# Tuning a nanobody against a bacterial decarboxylase

The target is a bacterial decarboxylase, possibly a single domain of the enzyme.

Target sequence: MPYYVFKITQPNPMIKNLDMQQACEAYPEARELARSLRAQQEPGDKAIVKIVFAASLLEAEENLHETREKPILMEWEK

Starting nanobody: QVQLQESGGGLVQAGGSLRLSCAVSGSGFSSYDFDWYRQAPGKQRELVASLSSDGRTEYADSVKGRFTITRDNAKNTVYLQMNSLKPEDTAVYYCHADRFDGTRGGVEDEYWGQGTQVTVSS

Folding the sequences together gives this model.
Amino acid sequence: MPYYVFKITQPNPMIKNLDMQQACEAYPEARELARSLRAQQEPGDKAIVKIVFAASLLEAEENLHETREKPILMEWEK
Amino acid sequence: QVQLQESGGGLVQAGGSLRLSCAVSGSGFSSYDFDWYRQAPGKQRELVASLSSDGRTEYADSVKGRFTITRDNAKNTVYLQMNSLKPEDTAVYYCHADRFDGTRGGVEDEYWGQGTQVTVSS
């Protein structure tokens, strides 16, 4: 199951662009890529870099679009 | 949610010292990895220092031996001690936090501070 690394831009409140950078086999690989991408941003680049652990690209994209509030300490699983 | 607030920036002469603070609101402070980044006008952002939740640190070569990242769990605060400052250290400094619990379908939690300006004059 891959770790997907995305660059996410939101040029306005109505549009969220998801740009998949790489599917990684391991978390350390994905984390190093994410840190590298965050470190290489040019002036004015407001892209966010996020890692998603998912079975497919579609699942990863769905979770990035559908999550408005992230669960903190798994509150929704009560 | 988690919010990060940097402070401690300012104007300092070359050779001087500053300590930046990143105050973290919310729960789970000890579970996050923290990074300091900096960005000078017209330049790419640079990773300066990292502190993982297990206590490991990493530093950019340009700051090794001069900068130290630490945390105070009682105050929910991360620090960047900057010694022997040079004009080249002039930038906006950003605190970053990230955490990932490894659950299927999980999205990495990550947060940025607003930045604090450090200006080093000759």

The site combines a helix bearing Arg31, Arg35 and Arg38 with a strand running from Val49 to Phe53. Nearby, target Tyr3, Tyr27 and Leu64 offer aromatic and aliphatic surface. The nanobody sets acidic side chains against the arginines, pairs its CDR3 backbone with the strand, and reaches target Gln40 to Glu42 with its framework. Numbering is sequential along each chain and follows no antibody scheme.

All structures and outcomes here are computed predictions, not experimental measurements. Each step mutates the template, the best design so far, and is judged against it.

## 1. D98T/R99Y

In CDR3, Asp98 forms a salt bridge with target Arg31, while Arg99 has no lasting contact. Predicted binding is essentially unchanged, and the starting design remains the template. Thr98 only grazes target Tyr27 and Arg38, and Tyr99 finds no partner. The bridge appears dispensable, though a new hydrogen bond from binder Glu108 to target Tyr27 may compensate.

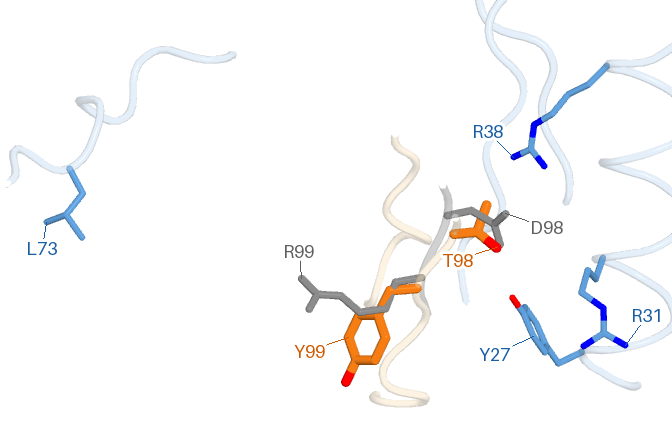
D98T/R99Y beside target Tyr27, Arg31 and Arg38, with old side chains gray, new ones orange and target residues blue. Each close-up shows one of several predicted models, with close polar atoms joined by dashes; some don't hold up in repeat predictions, and the text doesn't count them.

## 2. H96Y/D109W

Binder His96 rests against target Arg38, whereas Asp109, also in CDR3, makes no regular contact. The pair reduces predicted binding and is discarded. The variant cannot be placed reliably, so contacts offer no explanation, although a larger ring at 96 might crowd the arginine.

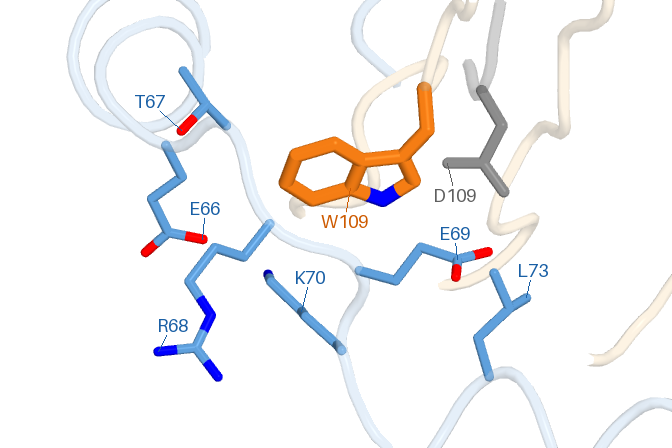
D109W with target residues Glu66 to Lys70 and Leu73.

## 3. G106V/E110D

Gly106 in CDR3 shares a backbone hydrogen bond with target Phe53, and binder Glu110 bridges to target Arg38 while touching Lys50. Predicted binding stays about level, so the template stands. Val106 meets target Asn63 but loses the strand bond, and Asp110 pairs with target Lys50. The new interactions may roughly repay those lost.

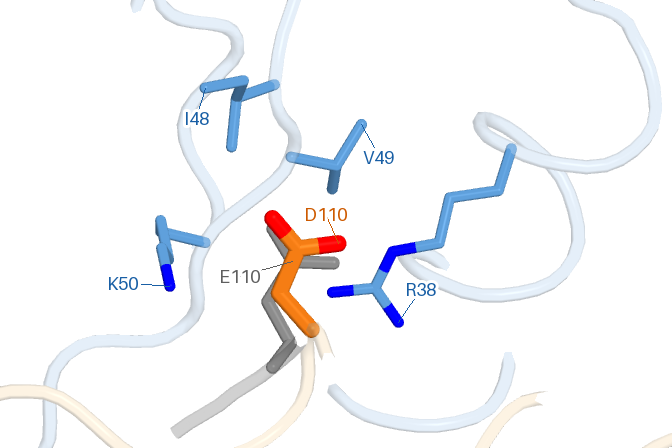
E110D with target Arg38, Ile48, Val49 and Lys50.

## 4. S50K/H96R

Ser50 in CDR2 hydrogen-bonds to target Arg35, and binder His96 lies against target Arg38. With these mutations predicted binding is reduced, and neither is kept. No dependable pose emerges, but two added positive charges facing an arginine-rich helix make repulsion a reasonable inference.

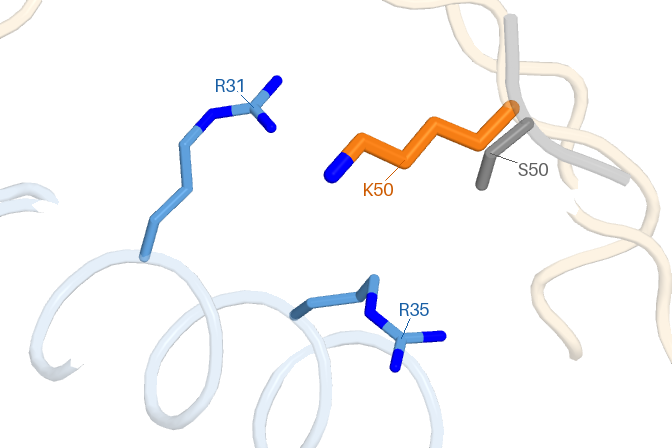
S50K with target Arg31 and Arg35.

## 5. R99V/G105S

Binder Arg99 has no regular partner, while the backbone of Gly105 hydrogen-bonds to target Phe53 and Asn63. The result is reduced predicted binding, and the template is retained. The modelled complex is too uncertain to show why. Either mutation could alter the shapes that CDR3 prefers.

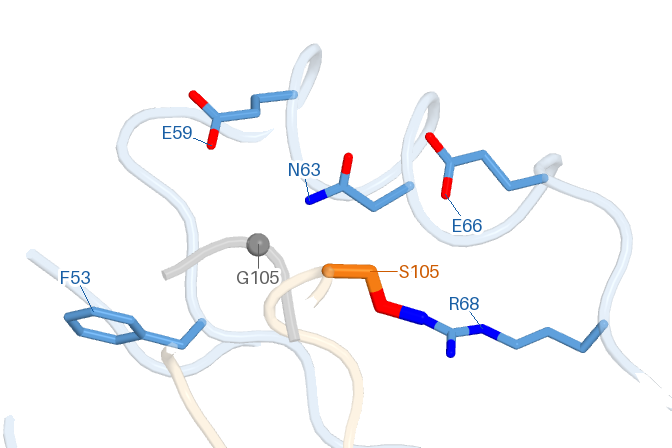
G105S with target Phe53, Glu59 and Asn63.

## 6. D33E/S50T

Asp33 in CDR1 lies against target Arg31 in a salt bridge, and binder Ser50 hydrogen-bonds to target Arg35. Predicted binding is about the same, and the pair is not adopted. Glu33 preserves the bridge, while Thr50 exchanges the hydrogen bond for packing against the same arginine. Both positions seem to accept a slightly larger residue of similar chemistry.

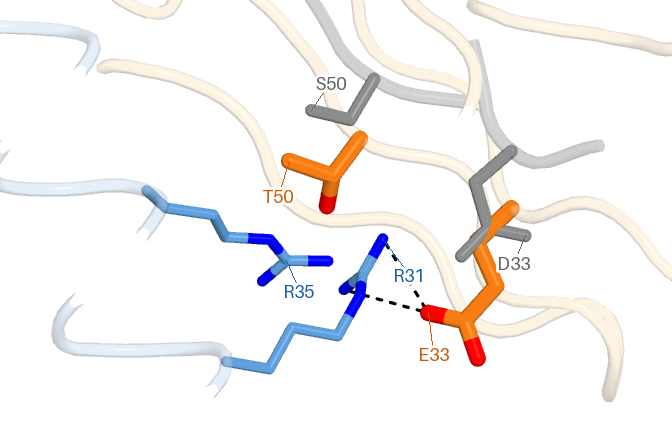
D33E/S50T with target Arg31 and Arg35.

## 7. D98Q/G105V

Binder Asp98 pairs with target Arg31, and Gly105 makes backbone bonds to target Phe53 and Asn63. The mutations leave predicted binding effectively unchanged, and the template stays. Gln98 touches target Arg31 and hydrogen-bonds to Arg38. Val105 gives up the backbone bonds but contacts target Met1, Ala54 and Glu59, which may offset the loss. Glycine is evidently not obligatory here.

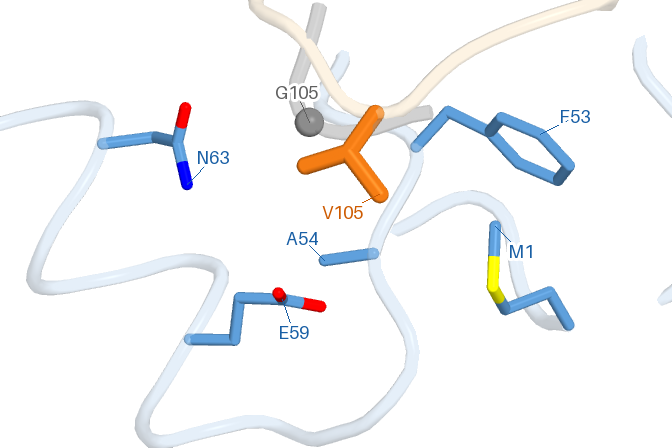
G105V with target Met1, Phe53, Ala54, Glu59 and Asn63.

## 8. D33W/G106W

Tryptophan replaces both binder Asp33, the partner of target Arg31, and Gly106, which bonds to the backbone of target Phe53. Predicted binding is reduced, and the variant is dropped. Its placement is uncertain. A bulky indole could obstruct either the helix contact or the strand pairing, and the two effects cannot be separated.

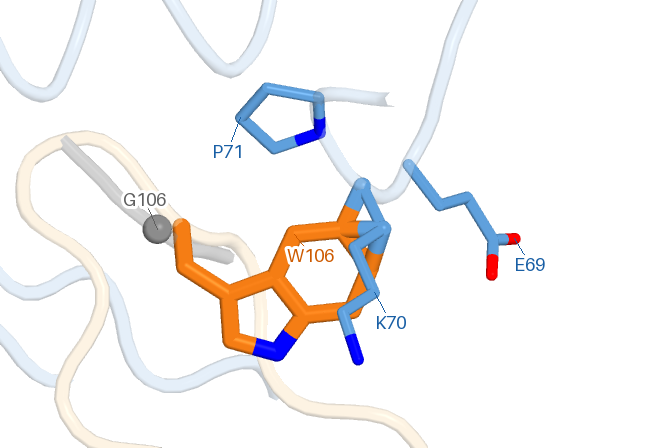
G106W with target Glu69, Lys70 and Pro71.

## 9. F100V/V107T

In CDR3, Phe100 sits among target Tyr3, Tyr27 and Phe53, and Val107 lies against target Val52, Asn63 and Leu64. This combination reduces predicted binding and is set aside. There is no trustworthy pose, but weaker hydrophobic packing is plausible: valine has less reach than phenylalanine, and threonine puts a hydroxyl where a methyl was.

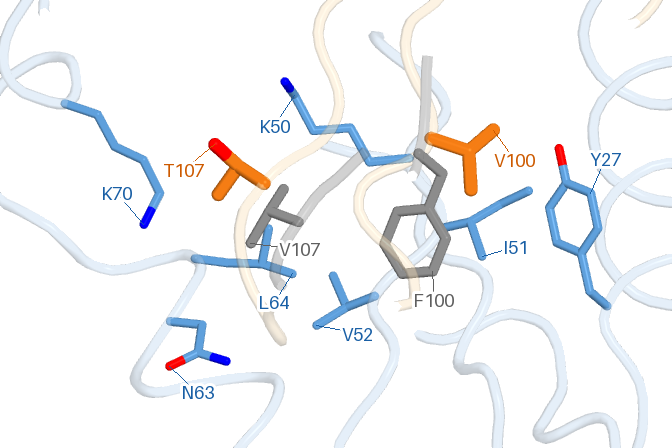
F100V/V107T with target Tyr27, Val52, Asn63 and Leu64.

## 10. V107I/E110D

Binder Val107 contacts target Val52, Asn63 and Leu64, while Glu110 bridges to target Arg38 and touches Lys50. Predicted binding is improved, and both mutations enter the template.

Ile107 keeps target Val52 and Leu64 and exchanges Asn63 for Lys50 and Thr67. The shorter Asp110 forms salt bridges with both target Arg38 and Lys50. Fuller packing and better charge pairing may each contribute. E110D brings no net gain in step 3, but it has a different companion there, so neither mutation can take sole credit.

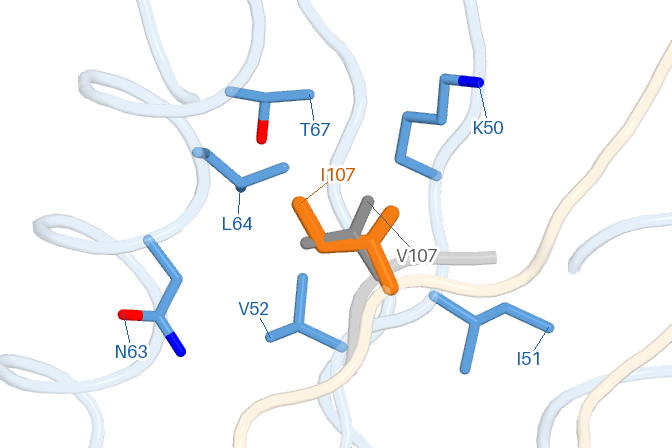
V107I with target Lys50, Val52, Asn63, Leu64 and Thr67.

## 11. R104E/G105N

Arg104 in CDR3 touches target Met1 and forms a salt bridge with Glu59, while binder Gly105 bonds to target Phe53 and Asn63. Predicted binding is reduced, leaving the step 10 template in place. Glu104 has no stable contact, and Asn105 retains only the bond to Asn63. Repulsion from target Glu59 or disturbed strand pairing could be responsible.

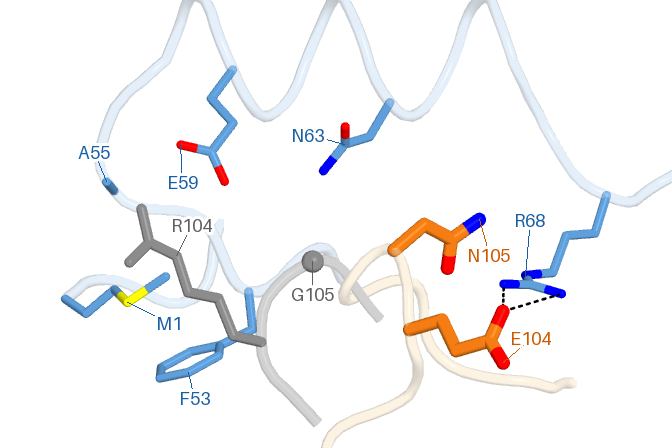
R104E/G105N with target Met1, Phe53, Glu59 and Asn63.

## 12. D33N/R104P

Binder Asp33 and Arg104 form salt bridges with target Arg31 and Glu59, respectively, and Arg104 also touches target Met1. Together the mutations improve predicted binding, and both are carried forward.

Asn33 still lies against target Arg31 and Pro104 against Met1, but both bridges are gone, so the contacts do not explain the gain. Proline restricts backbone rotation and may hold CDR3 in a suitable shape, although its effect is not isolated.

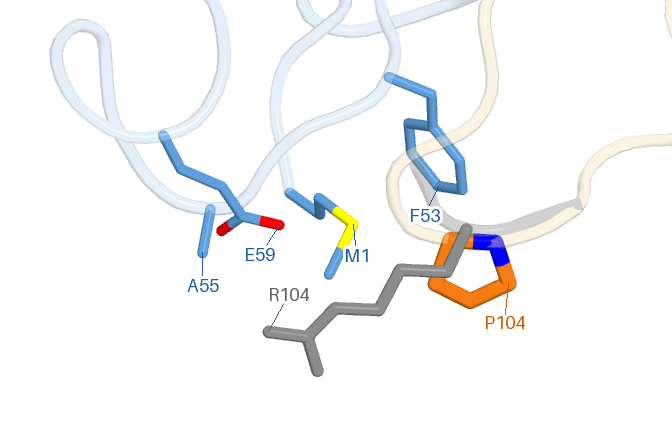
R104P with target Met1, Phe53, Ala55 and Glu59.

## 13. D98S/F100L

Binder Asp98 rests on target Arg31 in a salt bridge, and Phe100 occupies the target's aromatic patch. There is no appreciable change in predicted binding, and the template is kept. Leu100 still contacts target Tyr3, Tyr27 and Phe53, suggesting that a sizeable aliphatic group can stand in for the ring. Ser98 hardly reaches the target, while binder Asn33 gains a hydrogen bond to target Tyr27.

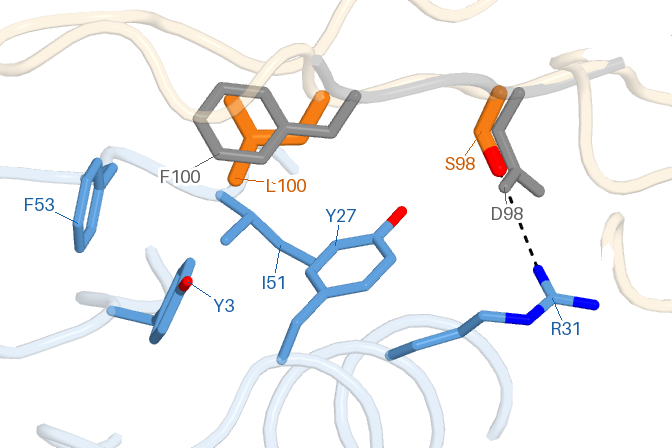
D98S/F100L with target Tyr3, Tyr27, Arg31 and Phe53.

## 14. E58W/D98S

Glu58 in CDR2 bridges to target Arg35 but also lies near the like-charged target Glu32. Binder Asp98 pairs with target Arg31. Predicted binding is improved, and this variant becomes the template.

Trp58 merely brushes target Arg35, and Ser98 skims target Tyr27 and Arg31. Binder Asn33 gains the hydrogen bond to Tyr27, and binder Leu47 and Asp35 settle against target Arg35, although Asp35 loses its bridge to it. Much of this also occurs in step 13 without benefit. Relief of repulsion at 58 is therefore a plausible contributor, though F100L could have masked a gain from serine.

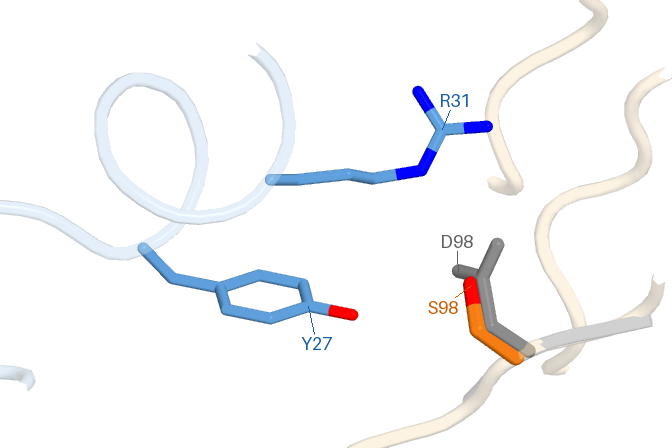
D98S with target Tyr27 and Arg31.

## 15. D35W/W58K

Asp35 in CDR1 now bridges to target Arg31 and lies against Arg35, which binder Trp58 lightly touches. Predicted binding is greatly reduced, and the pair is rejected. The nanobody shifts, with Trp35 grazing target Ile72 and Lys58 meeting target Leu73 and Trp76. Hydrogen bonds to target Tyr27, Arg35 and Gln41 disappear. Replacing an acid with bulk while adding a positive charge probably suits the basic helix poorly.

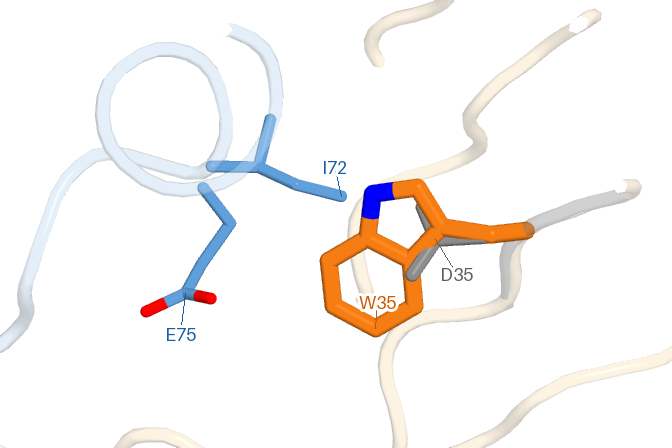
D35W with target Ile72 and Glu75, the old binder superimposed on the new pose.

## 16. G106F/E108N

Binder Gly106 and Glu108 pair with the backbones of target Phe53 and Ile51. Glu108 also bridges to target Arg38, hydrogen-bonds to Tyr27, and lies against Tyr27 and Ile51. A large reduction in predicted binding follows, so the template stands. Without a reliable pose the cause is uncertain, but losing a well-connected carboxylate and crowding the strand are both candidates.

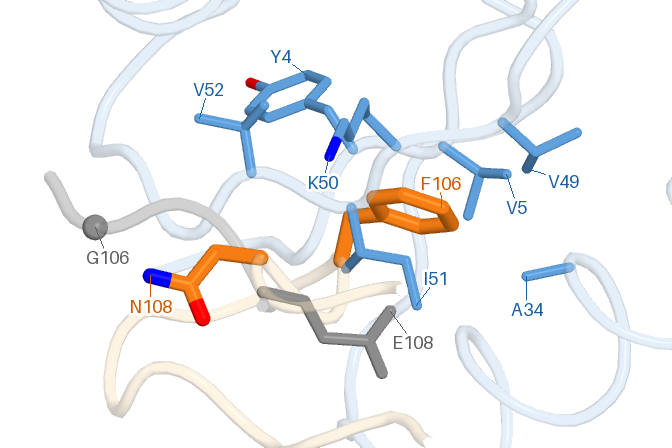
G106F/E108N overlaid on the earlier design's pose, with target Ala34 and Val49 to Val52.

## 17. N33D/G102P

Binder Asn33 hydrogen-bonds to target Tyr27 and touches Arg31, while Gly102 in CDR3 just reaches target Phe53. Predicted binding is sharply reduced, and neither mutation is kept. Asp33 bridges to target Arg31 and loses the Tyr27 bond, while binder Asp35 switches its bridge to target Arg35. Pro102 remains in marginal contact. Since earlier templates accommodate Asp33, these changes scarcely explain so large a loss, and proline may be straining the loop.

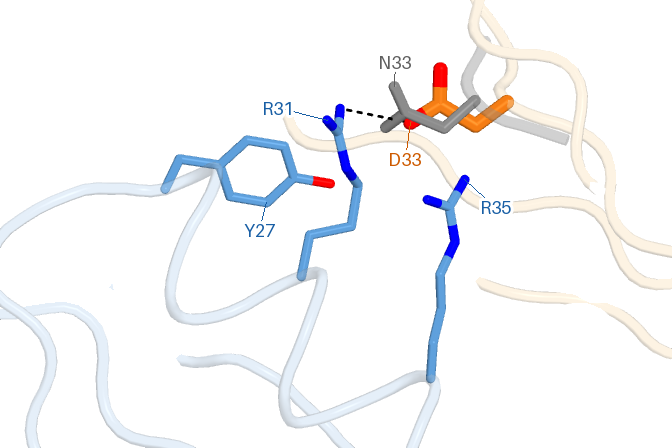
N33D with target Tyr27, Arg31 and Arg35.

## 18. S98W/G106V

Binder Ser98 lightly touches target Tyr27 and Arg31, and Gly106 holds its backbone bond to target Phe53. The mutations strongly reduce predicted binding and are discarded. No credible pose is available. Because Val106 is tolerated in step 3, suspicion falls on the bulk of Trp98, although the template has changed since then.

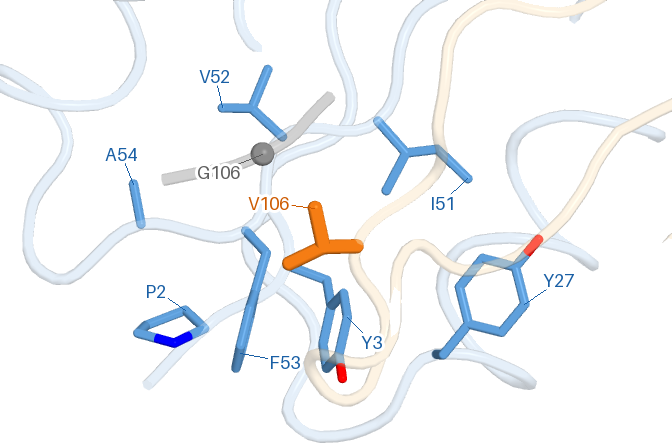
G106V overlaid on the earlier design's pose, with target Tyr3, Tyr27 and Ile51 to Ala54.

## The resulting design and what the target favors

The best design is the template from step 14, carrying D33N/E58W/D98S/R104P/V107I/E110D. Its predicted binding is greatly improved over the start, and its interface is modelled with confidence.

Final nanobody: QVQLQESGGGLVQAGGSLRLSCAVSGSGFSSYNFDWYRQAPGKQRELVASLSSDGRTWYADSVKGRFTITRDNAKNTVYLQMNSLKPEDTAVYYCHASRFDGTPGGIEDDYWGQGTQVTVSS

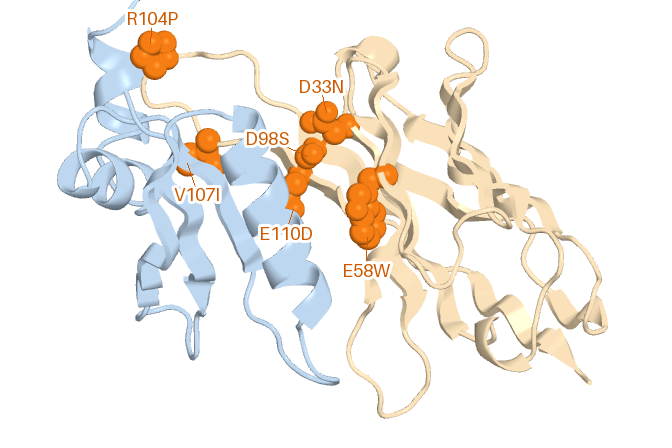
The whole final complex, with the target pale blue, the binder pale orange and side chains that differ from the start as orange spheres.

The predictions favor a CDR3 that pairs with the target strand through the backbones of Gly105, Gly106 and Glu108, supported by hydrophobic side chains. Binder position 100 suits phenylalanine or leucine against target Tyr3, Tyr27 and Phe53, and position 107 suits isoleucine against target Val52 and Leu64. Proline fits at 104, beside target Met1.

Acids are favored at particular places: binder Asp35 facing target Arg31, Glu108 facing Arg38, and Asp110 between Arg38 and Lys50. Not every possible salt bridge is needed, since the best design is neutral at 33, 58 and 98. It retains binder Ser50 and His96 against the helix, along with framework contacts from Tyr37, Gln44, Arg45, Leu47 and Trp112, whose importance is untested.

The predictions disfavor added positive charge facing the arginine-rich helix, tryptophan at binder 33, 35 or 98, and large aromatics at 106. They also disfavor variants that thin the hydrophobic contacts at 100 and 107, remove the acid at 108, or place glutamate at 104 or proline at 102. All of these preferences come from paired mutations, so each is an inference about the individual residue.